# Designing an antibody Fv against a Carboxylicivirga DUF4890 domain-containing protein

Target sequence: MKKQILKLTMMICALALMTNVNAQKLSKKAQDAVKQEVTEMAQVMDLSQDQQNQMIELKTQLRLKNAKASKEHAKGSQELKDVRKANMQAYMADMKKVCTKEQMAKWQKHKKAQKNK

Starting Fv, with each chain numbered sequentially: VH: EVQLQESGPSLVKPSQTLSLTCSVTGDSISSGNWSWIRKFPGNKLEYMGYIYYGRDPNYHPSLKSRISITRDTSKNQHYLQLSSVTTEDTATYYCANDSRGYWGEGTLVTVSA VL: DIVLTQSPATLSVTPGDSVSLSCRASQSVFKNLHWYQQKSHESPRLLIKYASTLHSGIPSRFSGSGSGTDFTLSINSVETEDFGMYFCQQGLYSPSTFGGGTKLEIK

A model of the two together, with the target as the first chain:
Amino acid sequence: MKKQILKLTMMICALALMTNVNAQKLSKKAQDAVKQEVTEMAQVMDLSQDQQNQMIELKTQLRLKNAKASKEHAKGSQELKDVRKANMQAYMADMKKVCTKEQMAKWQKHKKAQKNK
Amino acid sequence: EVQLQESGPSLVKPSQTLSLTCSVTGDSISSGNWSWIRKFPGNKLEYMGYIYYGRDPNYHPSLKSRISITRDTSKNQHYLQLSSVTTEDTATYYCANDSRGYWGEGTLVTVSA
Amino acid sequence: DIVLTQSPATLSVTPGDSVSLSCRASQSVFKNLHWYQQKSHESPRLLIKYASTLHSGIPSRFSGSGSGTDFTLSINSVETEDFGMYFCQQGLYSPSTFGGGTKLEIK
Repeated sequence: MKKQILKLTMMICALALMTNVNAQKLSKKAQDAVKQEVTEMAQVMDLSQDQQNQMIELKTQLRLKNAKASKEHAKGSQELKDVRKANMQAYMADMKKVCTKEQMAKWQKHKKAQKNK
Repeated sequence: EVQLQESGPSLVKPSQTLSLTCSVTGDSISSGNWSWIRKFPGNKLEYMGYIYYGRDPNYHPSLKSRISITRDTSKNQHYLQLSSVTTEDTATYYCANDSRGYWGEGTLVTVSA
Repeated sequence: DIVLTQSPATLSVTPGDSVSLSCRASQSVFKNLHWYQQKSHESPRLLIKYASTLHSGIPSRFSGSGSGTDFTLSINSVETEDFGMYFCQQGLYSPSTFGGGTKLEIK
């Protein structure tokens, strides 16, 4: 029973997401950029294939939500900044559910090292 | 030291179900990616599918109607079932943990009348 | 499905030679390409992950390069223990797929 409810919930959430962004999909170039970014993450964090697939979905949804925000709010507005911040916070929360604490630490160390170069 | 060992029949008749067990020691199957790969005569490798903790299995599309990958974490084992086999399913079957590069020794399964 | 095409199918060399094995993907897999060795009667052994990262315990004479669709496994100064089959695998697109292999054999 719990597995059936979880599967149905995940299907409903996926359908809702597709409905909410059905007017827009990522371009081929943007899809490739997501896959390239996740490949770097997978190398650094030693992600499983399942974790890679989940991260591709999470990053795709982040880009779609931010593209929607840019259409709905003026460039440079506080409203746009607030929505993008909330989208990033939701993405980070979901990423913590997919990745272990050890994997997250490796990624943060990698990002810090890149910033210093 | 992590070890994976396949067990099951070496000979299966066409139309039967092939059932294999992967026994894992030195690591827990309750985390990580646990997969089945087979090697056909002629050295062709096929990734059959995998399970990841707490998720439904992911299967090769050509096998989806006949494959089942399951686990029993209390026994630290995962299982392959492949139904309706034909002689084209004759292969050496491996279990593996992809992310850590661990593979079992492999078991040859011959499908023959 | 992503097709990985390995060439040559067979490579005959003398120990001490340096060699390169090719793997080409039918579409970009970025750096999500891994190399395995399989000797007779043994299970596959992971050599290189993510195109160029040497797996723990693998001798430094092995190296990998490439991204996108074209990848190379290099063996600097082949040793007698290196003869066997070499496979590439992509792990980005489901289903994960393997190349057809290159047999490295003694000349």

All structures here are computed, so every effect on binding is a prediction and none is a measurement.

## Round 1

Q: What happens with heavy S99N and light Y50V?

A: Predicted binding is greatly reduced, and the starting design remains the parent. Heavy Ser99 in CDR-H3 only grazes target Asp46, while light Tyr50 in CDR-L2 rests against target Ala42 and Gln43. Valine probably cannot cover that helix surface as a ring does. The variant has no reliable pose, however, and either substitution could be responsible.

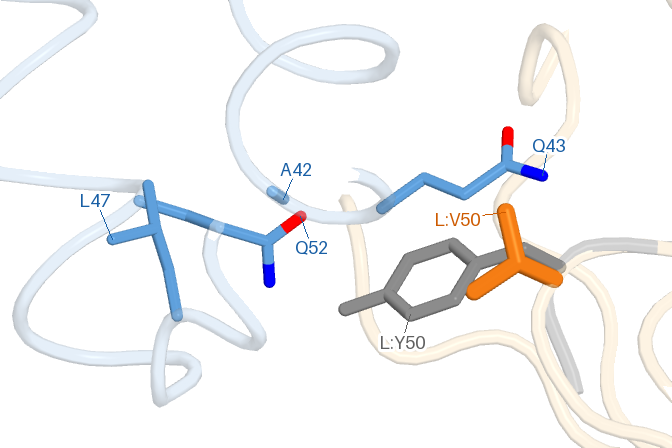
Light Y50V overlaid on the parent's pose near target Ala42 and Gln43, with the old side chain gray, the new one orange and target residues blue. These views use one predicted model apiece and draw its polar contacts as dashes; a bond that most other predictions lack is treated as absent in the text.

## Round 2

Q: How do light N32S and light L92H fare together?

A: Computed binding goes down sharply, so neither is kept. Light Asn32 in CDR-L1 hydrogen-bonds to target Thr39 and Gln52, and light Leu92 in CDR-L3 lies against target Lys35. Serine may be too short for those bonds, and histidine may suit lysine's hydrocarbon stem less well. No dependable pose emerges to check either idea.

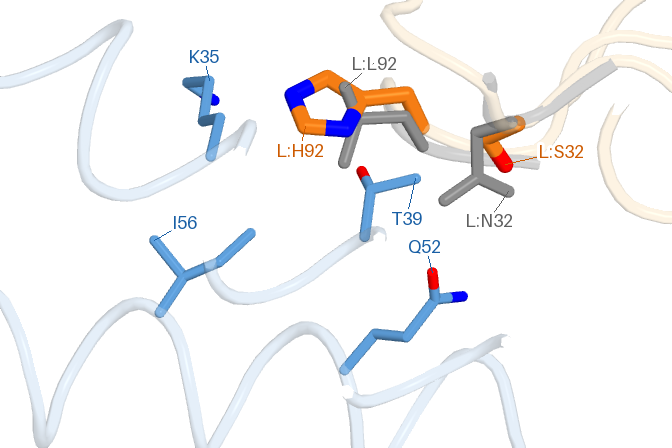
Light N32S and L92H overlaid on the parent's pose beside target Lys35, Thr39 and Gln52.

## Round 3

Q: What follows from heavy N33E with light T53I?

A: Predicted binding is greatly improved, and this variant becomes the parent. In CDR-H1, heavy Asn33 simply leaned on target Ser48. Glu33 hydrogen-bonds to that serine, touches Gln49 and bonds to the backbone of Gln49 and Asp50. Those target residues begin a helix, where exposed backbone NH groups make good partners for a carboxylate.

In CDR-L2, light Ile53 exchanges threonine's hydrogen bond to target Gln43 for packing against it. The glutamate looks like the larger contribution, but this round cannot separate the two.

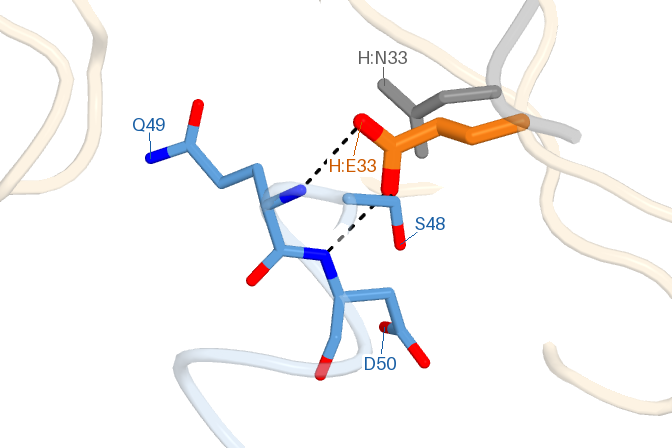
Heavy N33E beside target Ser48, Gln49 and Asp50.

## Round 4

Q: What is the effect of light F30M and light N32I?

A: Computed binding goes down steeply, and the parent stands. Light Phe30 in CDR-L1 lies across target Asp32, Lys35 and Gln36, while light Asn32 touches target Thr39 and bonds to Gln52. Methionine lacks the flat ring, and isoleucine's side chain cannot hydrogen-bond. Either loss might explain why the variant finds no convincing placement.

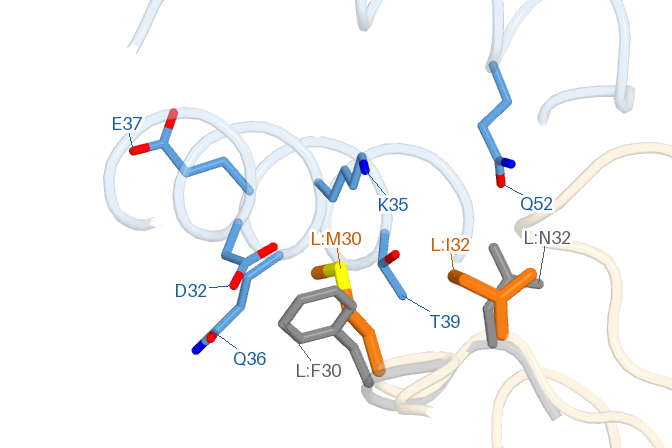
Light F30M and N32I overlaid on the parent's pose near target Asp32, Lys35, Gln36, Thr39 and Gln52.

## Round 5

Q: Where do light Y50K and light Y93F lead?

A: To greatly reduced predicted binding, and both are dropped. Lysine replaces the ring covering target Ala42 and Gln43 with a flexible, charged chain. Light Tyr93 in CDR-L3 both touches and hydrogen-bonds to target Lys35, and phenylalanine keeps its ring but removes the hydroxyl. With the pose uncertain, the cost of each is unknown.

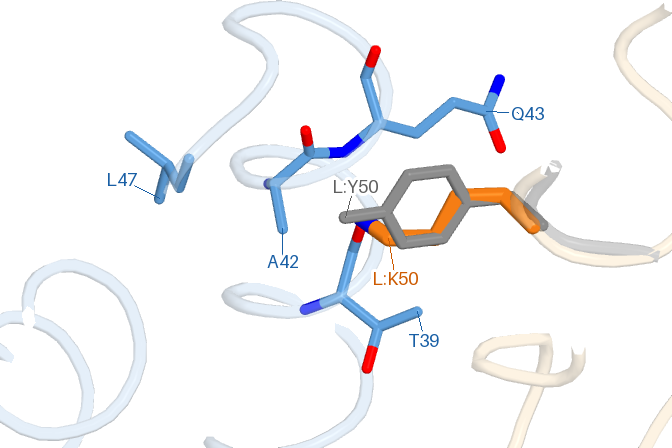
Light Y50K overlaid on the parent's pose near target Ala42 and Gln43.

## Round 6

Q: What about heavy Y50D with light G91P?

A: Computed binding goes down by a wide margin, leaving the parent in place. Heavy Tyr50 in CDR-H2 sits against target Gln49 and Asp50 and hydrogen-bonds to the latter, so aspartate could both lose packing and meet a like charge. Light Gly91 in CDR-L3 bonds to target Gln52 through its backbone, which proline may distort. No trustworthy pose is available to confirm this.

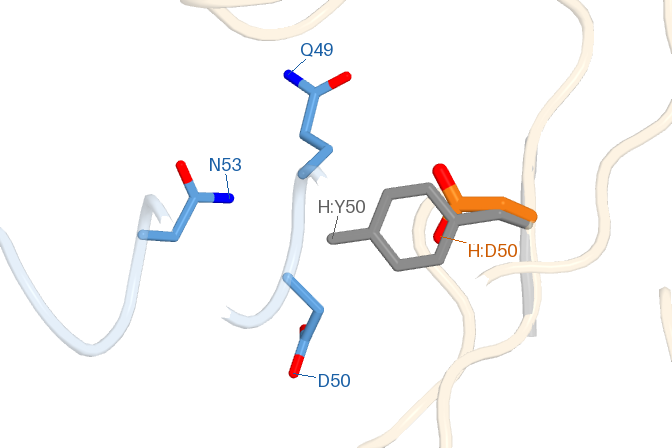
Heavy Y50D overlaid on the parent's pose beside target Gln49, Asp50 and Asn53.

## Round 7

Q: How does the Fv respond to light N32H and light I53E?

A: Predicted binding is much reduced, and the pair is discarded. Histidine can hydrogen-bond, but its ring may not fit where light Asn32 meets target Thr39 and Gln52. Glutamate puts a charge where light Ile53 offers a nonpolar surface to target Gln43. The variant's position on the target is unresolved, so these remain inferences.

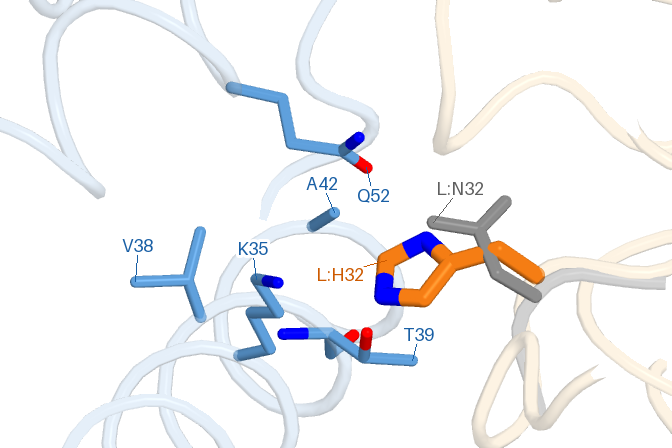
Light N32H overlaid on the parent's pose near target Thr39 and Gln52.

## Round 8

Q: What do heavy Y52R and light G91R do?

A: Computed binding goes down heavily, and the parent is retained. Heavy Tyr52 in CDR-H2 rests on target Asp50 and Gln51 and hydrogen-bonds to Gln51. Arginine could in principle pair with Asp50, but heavy Arg55 already does. At light Gly91, a long side chain may crowd the backbone's approach to target Gln52. The model yields no credible pose.

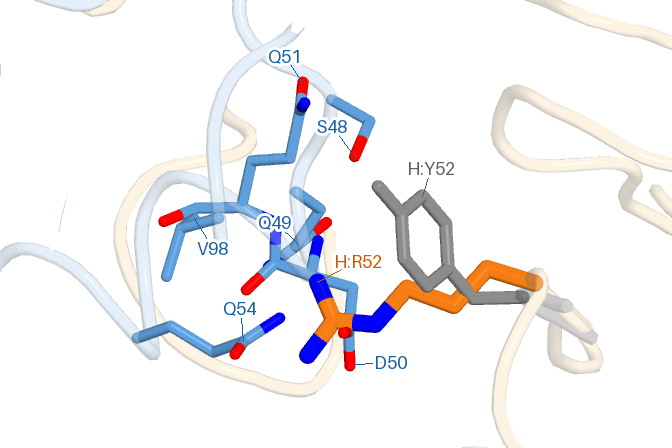
Heavy Y52R overlaid on the parent's pose near target Asp50, Gln51 and Gln54.

## Round 9

Q: What comes of light I53V and light L92F?

A: Predicted binding is greatly reduced, so the parent stays. Light Val53 only brushes target Gln43, where isoleucine made solid contact. Light Phe92 keeps leucine's contact with target Lys35 and also reaches Ile56, and light Asn32 gains a hydrogen bond to target Thr39.

Elsewhere, heavy Glu33 loses its bond to target Ser48, and light Gly91 loses its backbone bond to target Gln52. The bulkier ring or the shorter valine may shift the interface enough to outweigh the added contacts.

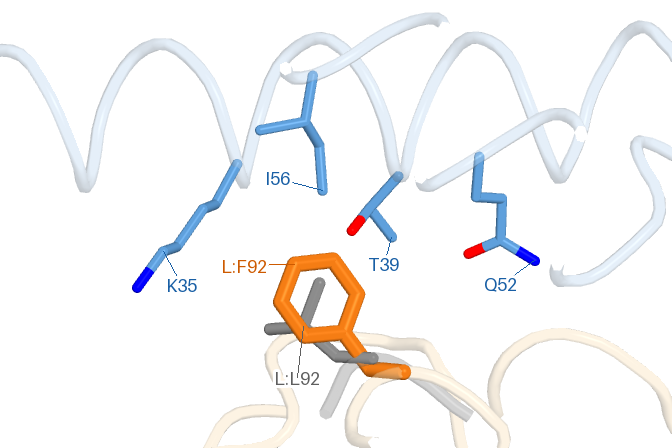
Light L92F with target Lys35, Thr39, Gln52 and Ile56.

## Round 10

Q: How does light F30E perform alongside light L92T?

A: Computed binding goes down markedly, and neither substitution is carried forward. Light Phe30 and Leu92 both give target Lys35 a nonpolar surface. Glutamate might attract that lysine, but it gives up the ring and could be repelled by target Asp32. Threonine is shorter and more polar than leucine. No well-defined pose shows which matters more.

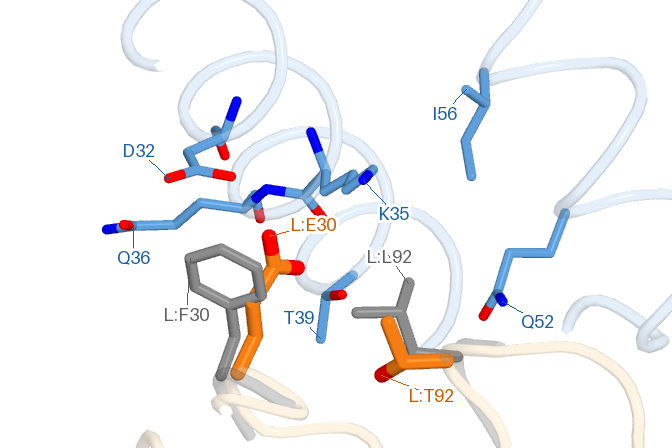
Light F30E and L92T overlaid on the parent's pose near target Asp32, Lys35 and Gln36.

## Round 11

Q: What results from light N32P with light Y50D?

A: A large reduction in predicted binding, which leaves the parent as it is. Proline removes the amide that bonds to target Gln52 and may bend CDR-L1. Aspartate offers little to cover target Ala42 and Gln43. As with the earlier substitutions at both positions, the Fv cannot be placed with any certainty.

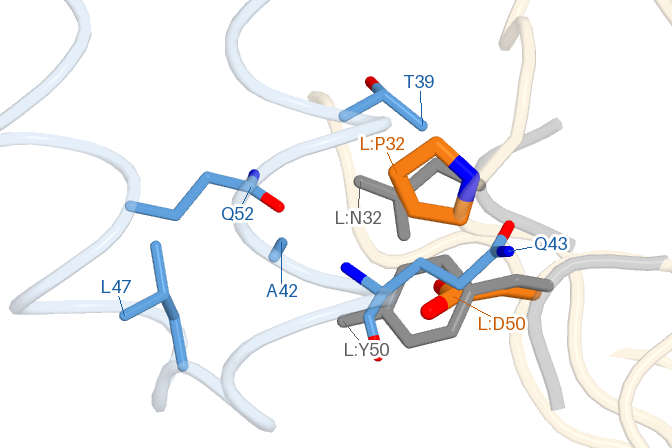
Light N32P and Y50D overlaid on the parent's pose near target Thr39, Ala42, Gln43 and Gln52.

## Round 12

Q: What happens when heavy D56S joins heavy S99L?

A: Computed binding goes up, and both substitutions enter the new parent. Heavy position 56 in CDR-H2 has no lasting target contact as either aspartate or serine. Heavy Ser99 just skimmed target Ser48, and Leu99 has no persistent contact at all. The contacts therefore do not explain the gain, which may come from loop shape or overall charge.

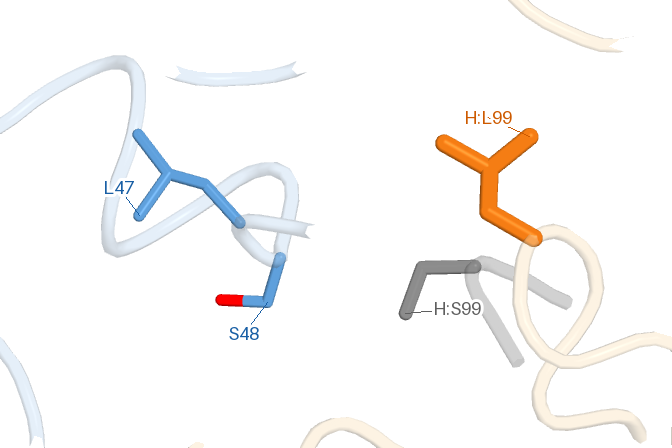
Heavy S99L near target Leu47 and Ser48.

## Round 13

Q: How do light N32D and light I53L turn out?

A: Predicted binding is sharply reduced, and the round 12 parent holds. Aspartate matches the size of light Asn32 but adds a charge and loses the side-chain donor, which may matter beside target Thr39 and Gln52. Leucine branches differently from light Ile53 and may fit target Gln43 less well. Even this conservative-looking pair leaves no reliable pose.

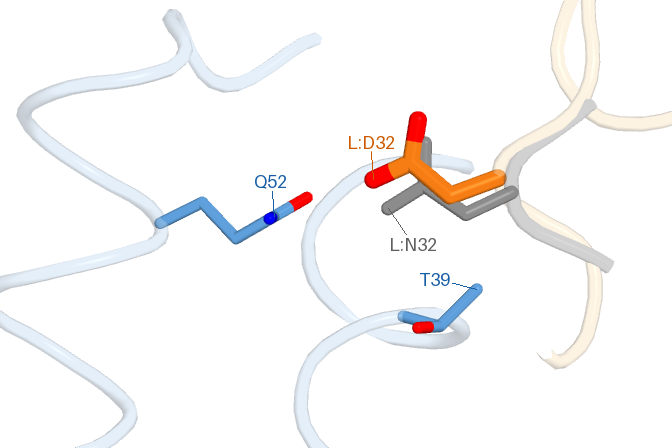
Light N32D overlaid on the parent's pose beside target Thr39 and Gln52.

## Round 14

Q: What is the outcome of heavy Y50R with light Y50T?

A: Computed binding goes down steeply, and both are set aside. In this parent, heavy Tyr50 lies against target Gln49 and Asp50 and hydrogen-bonds to Asp50 and Asn53. Light Tyr50 still covers target Ala42 and Gln43. The new pose is indeterminate, but since heavy position 50 has now fared badly with either charge, ring shape may be what counts. Each of those trials also altered the light chain.

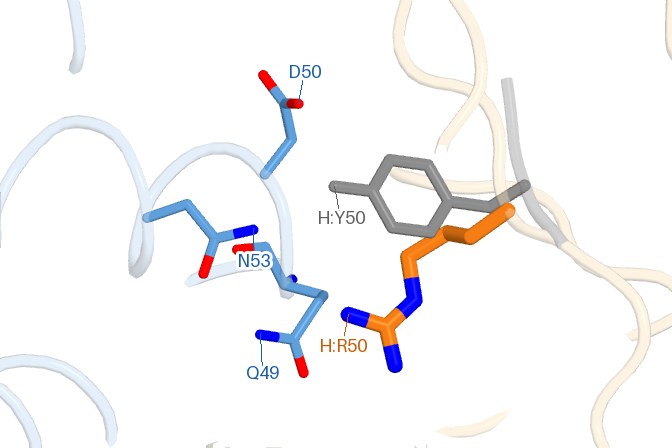
Heavy Y50R overlaid on the parent's pose beside target Gln49, Asp50 and Asn53.

## Round 15

Q: What do heavy E33N and heavy L99S, both returns to starting residues, bring?

A: Predicted binding is greatly reduced, so the parent keeps Glu33 and Leu99. Shorter, neutral asparagine probably cannot reproduce glutamate's bonds to target Ser48 and the Gln49 and Asp50 backbone. Heavy Leu99 has no stable target contact to lose, which points toward Glu33, though an indirect role for leucine remains possible. The variant has no dependable pose.

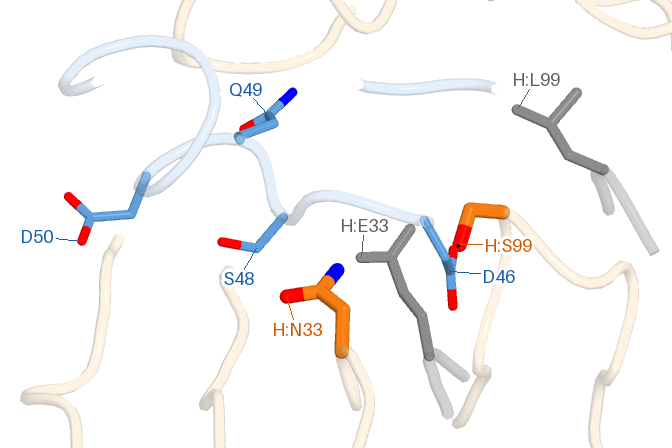
Heavy E33N and L99S with target Asp46, Ser48, Gln49 and Asp50.

## Round 16

Q: How do heavy E33H and light F30K affect the design?

A: Computed binding goes down by a large amount, and the parent is kept. The Fv adopts a different pose, in which neither heavy His33 nor light Lys30 holds a target contact. Histidine lacks the carboxylate that suits the helix start after target Ser48. Lysine replaces the ring on target Asp32, Lys35 and Gln36 and may be repelled by Lys35.

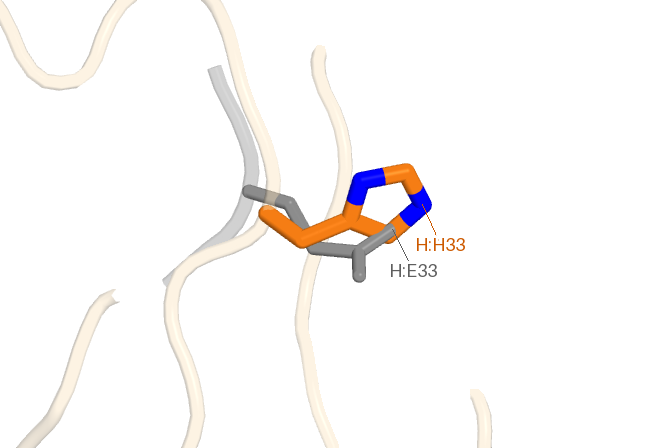
Heavy E33H, with the parent laid onto the variant's pose and no target residue close enough to draw.

## The final design

The best design overall comes from round 12 and carries heavy N33E, D56S and S99L with light T53I. Its predicted binding is greatly improved over the start, and its interface is modeled with confidence.

Final sequence: VH: EVQLQESGPSLVKPSQTLSLTCSVTGDSISSGEWSWIRKFPGNKLEYMGYIYYGRSPNYHPSLKSRISITRDTSKNQHYLQLSSVTTEDTATYYCANDLRGYWGEGTLVTVSA VL: DIVLTQSPATLSVTPGDSVSLSCRASQSVFKNLHWYQQKSHESPRLLIKYASILHSGIPSRFSGSGSGTDFTLSINSVETEDFGMYFCQQGLYSPSTFGGGTKLEIK

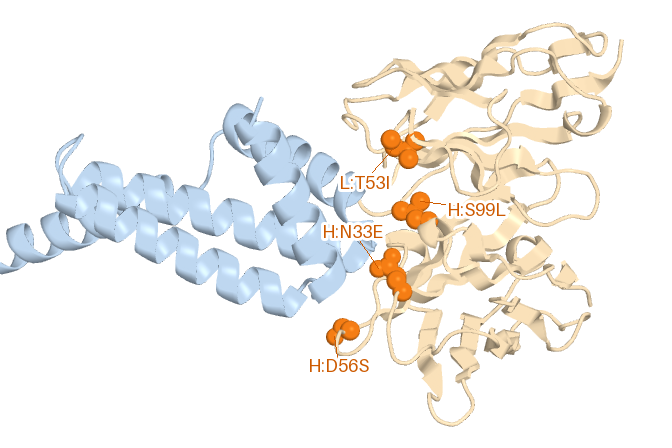
The whole final complex, with the target pale blue, the binder pale orange and side chains that differ from the start as orange spheres.

## What this target wants

Substitutions came in pairs, so preferences at single positions are inferred. On the heavy chain, the predictions favor glutamate at 33 for the helix start at target Ser48 to Asp50, and tyrosines at 50 and 52 to combine packing with hydrogen bonds. Ser56 and Leu99 are favored together, without steady target contact. Heavy Arg55 forms a salt bridge with target Asp50, while light Lys49 and heavy Arg100 engage the side chain and backbone of target Asp46, respectively. These three were never varied.

On the light chain, the predictions favor Phe30, Leu92 and Tyr93 around target Lys35, and Tyr50 and Ile53 over the Ala42 and Gln43 surface. Target Gln52 is best served by the small neutral amide of Asn32 and the backbone of Gly91, which also bonds to target Gln49.

The predictions argue against trading interface rings for short or charged side chains, enlarging light positions 91 and 92, or replacing light Asn32 or heavy Glu33.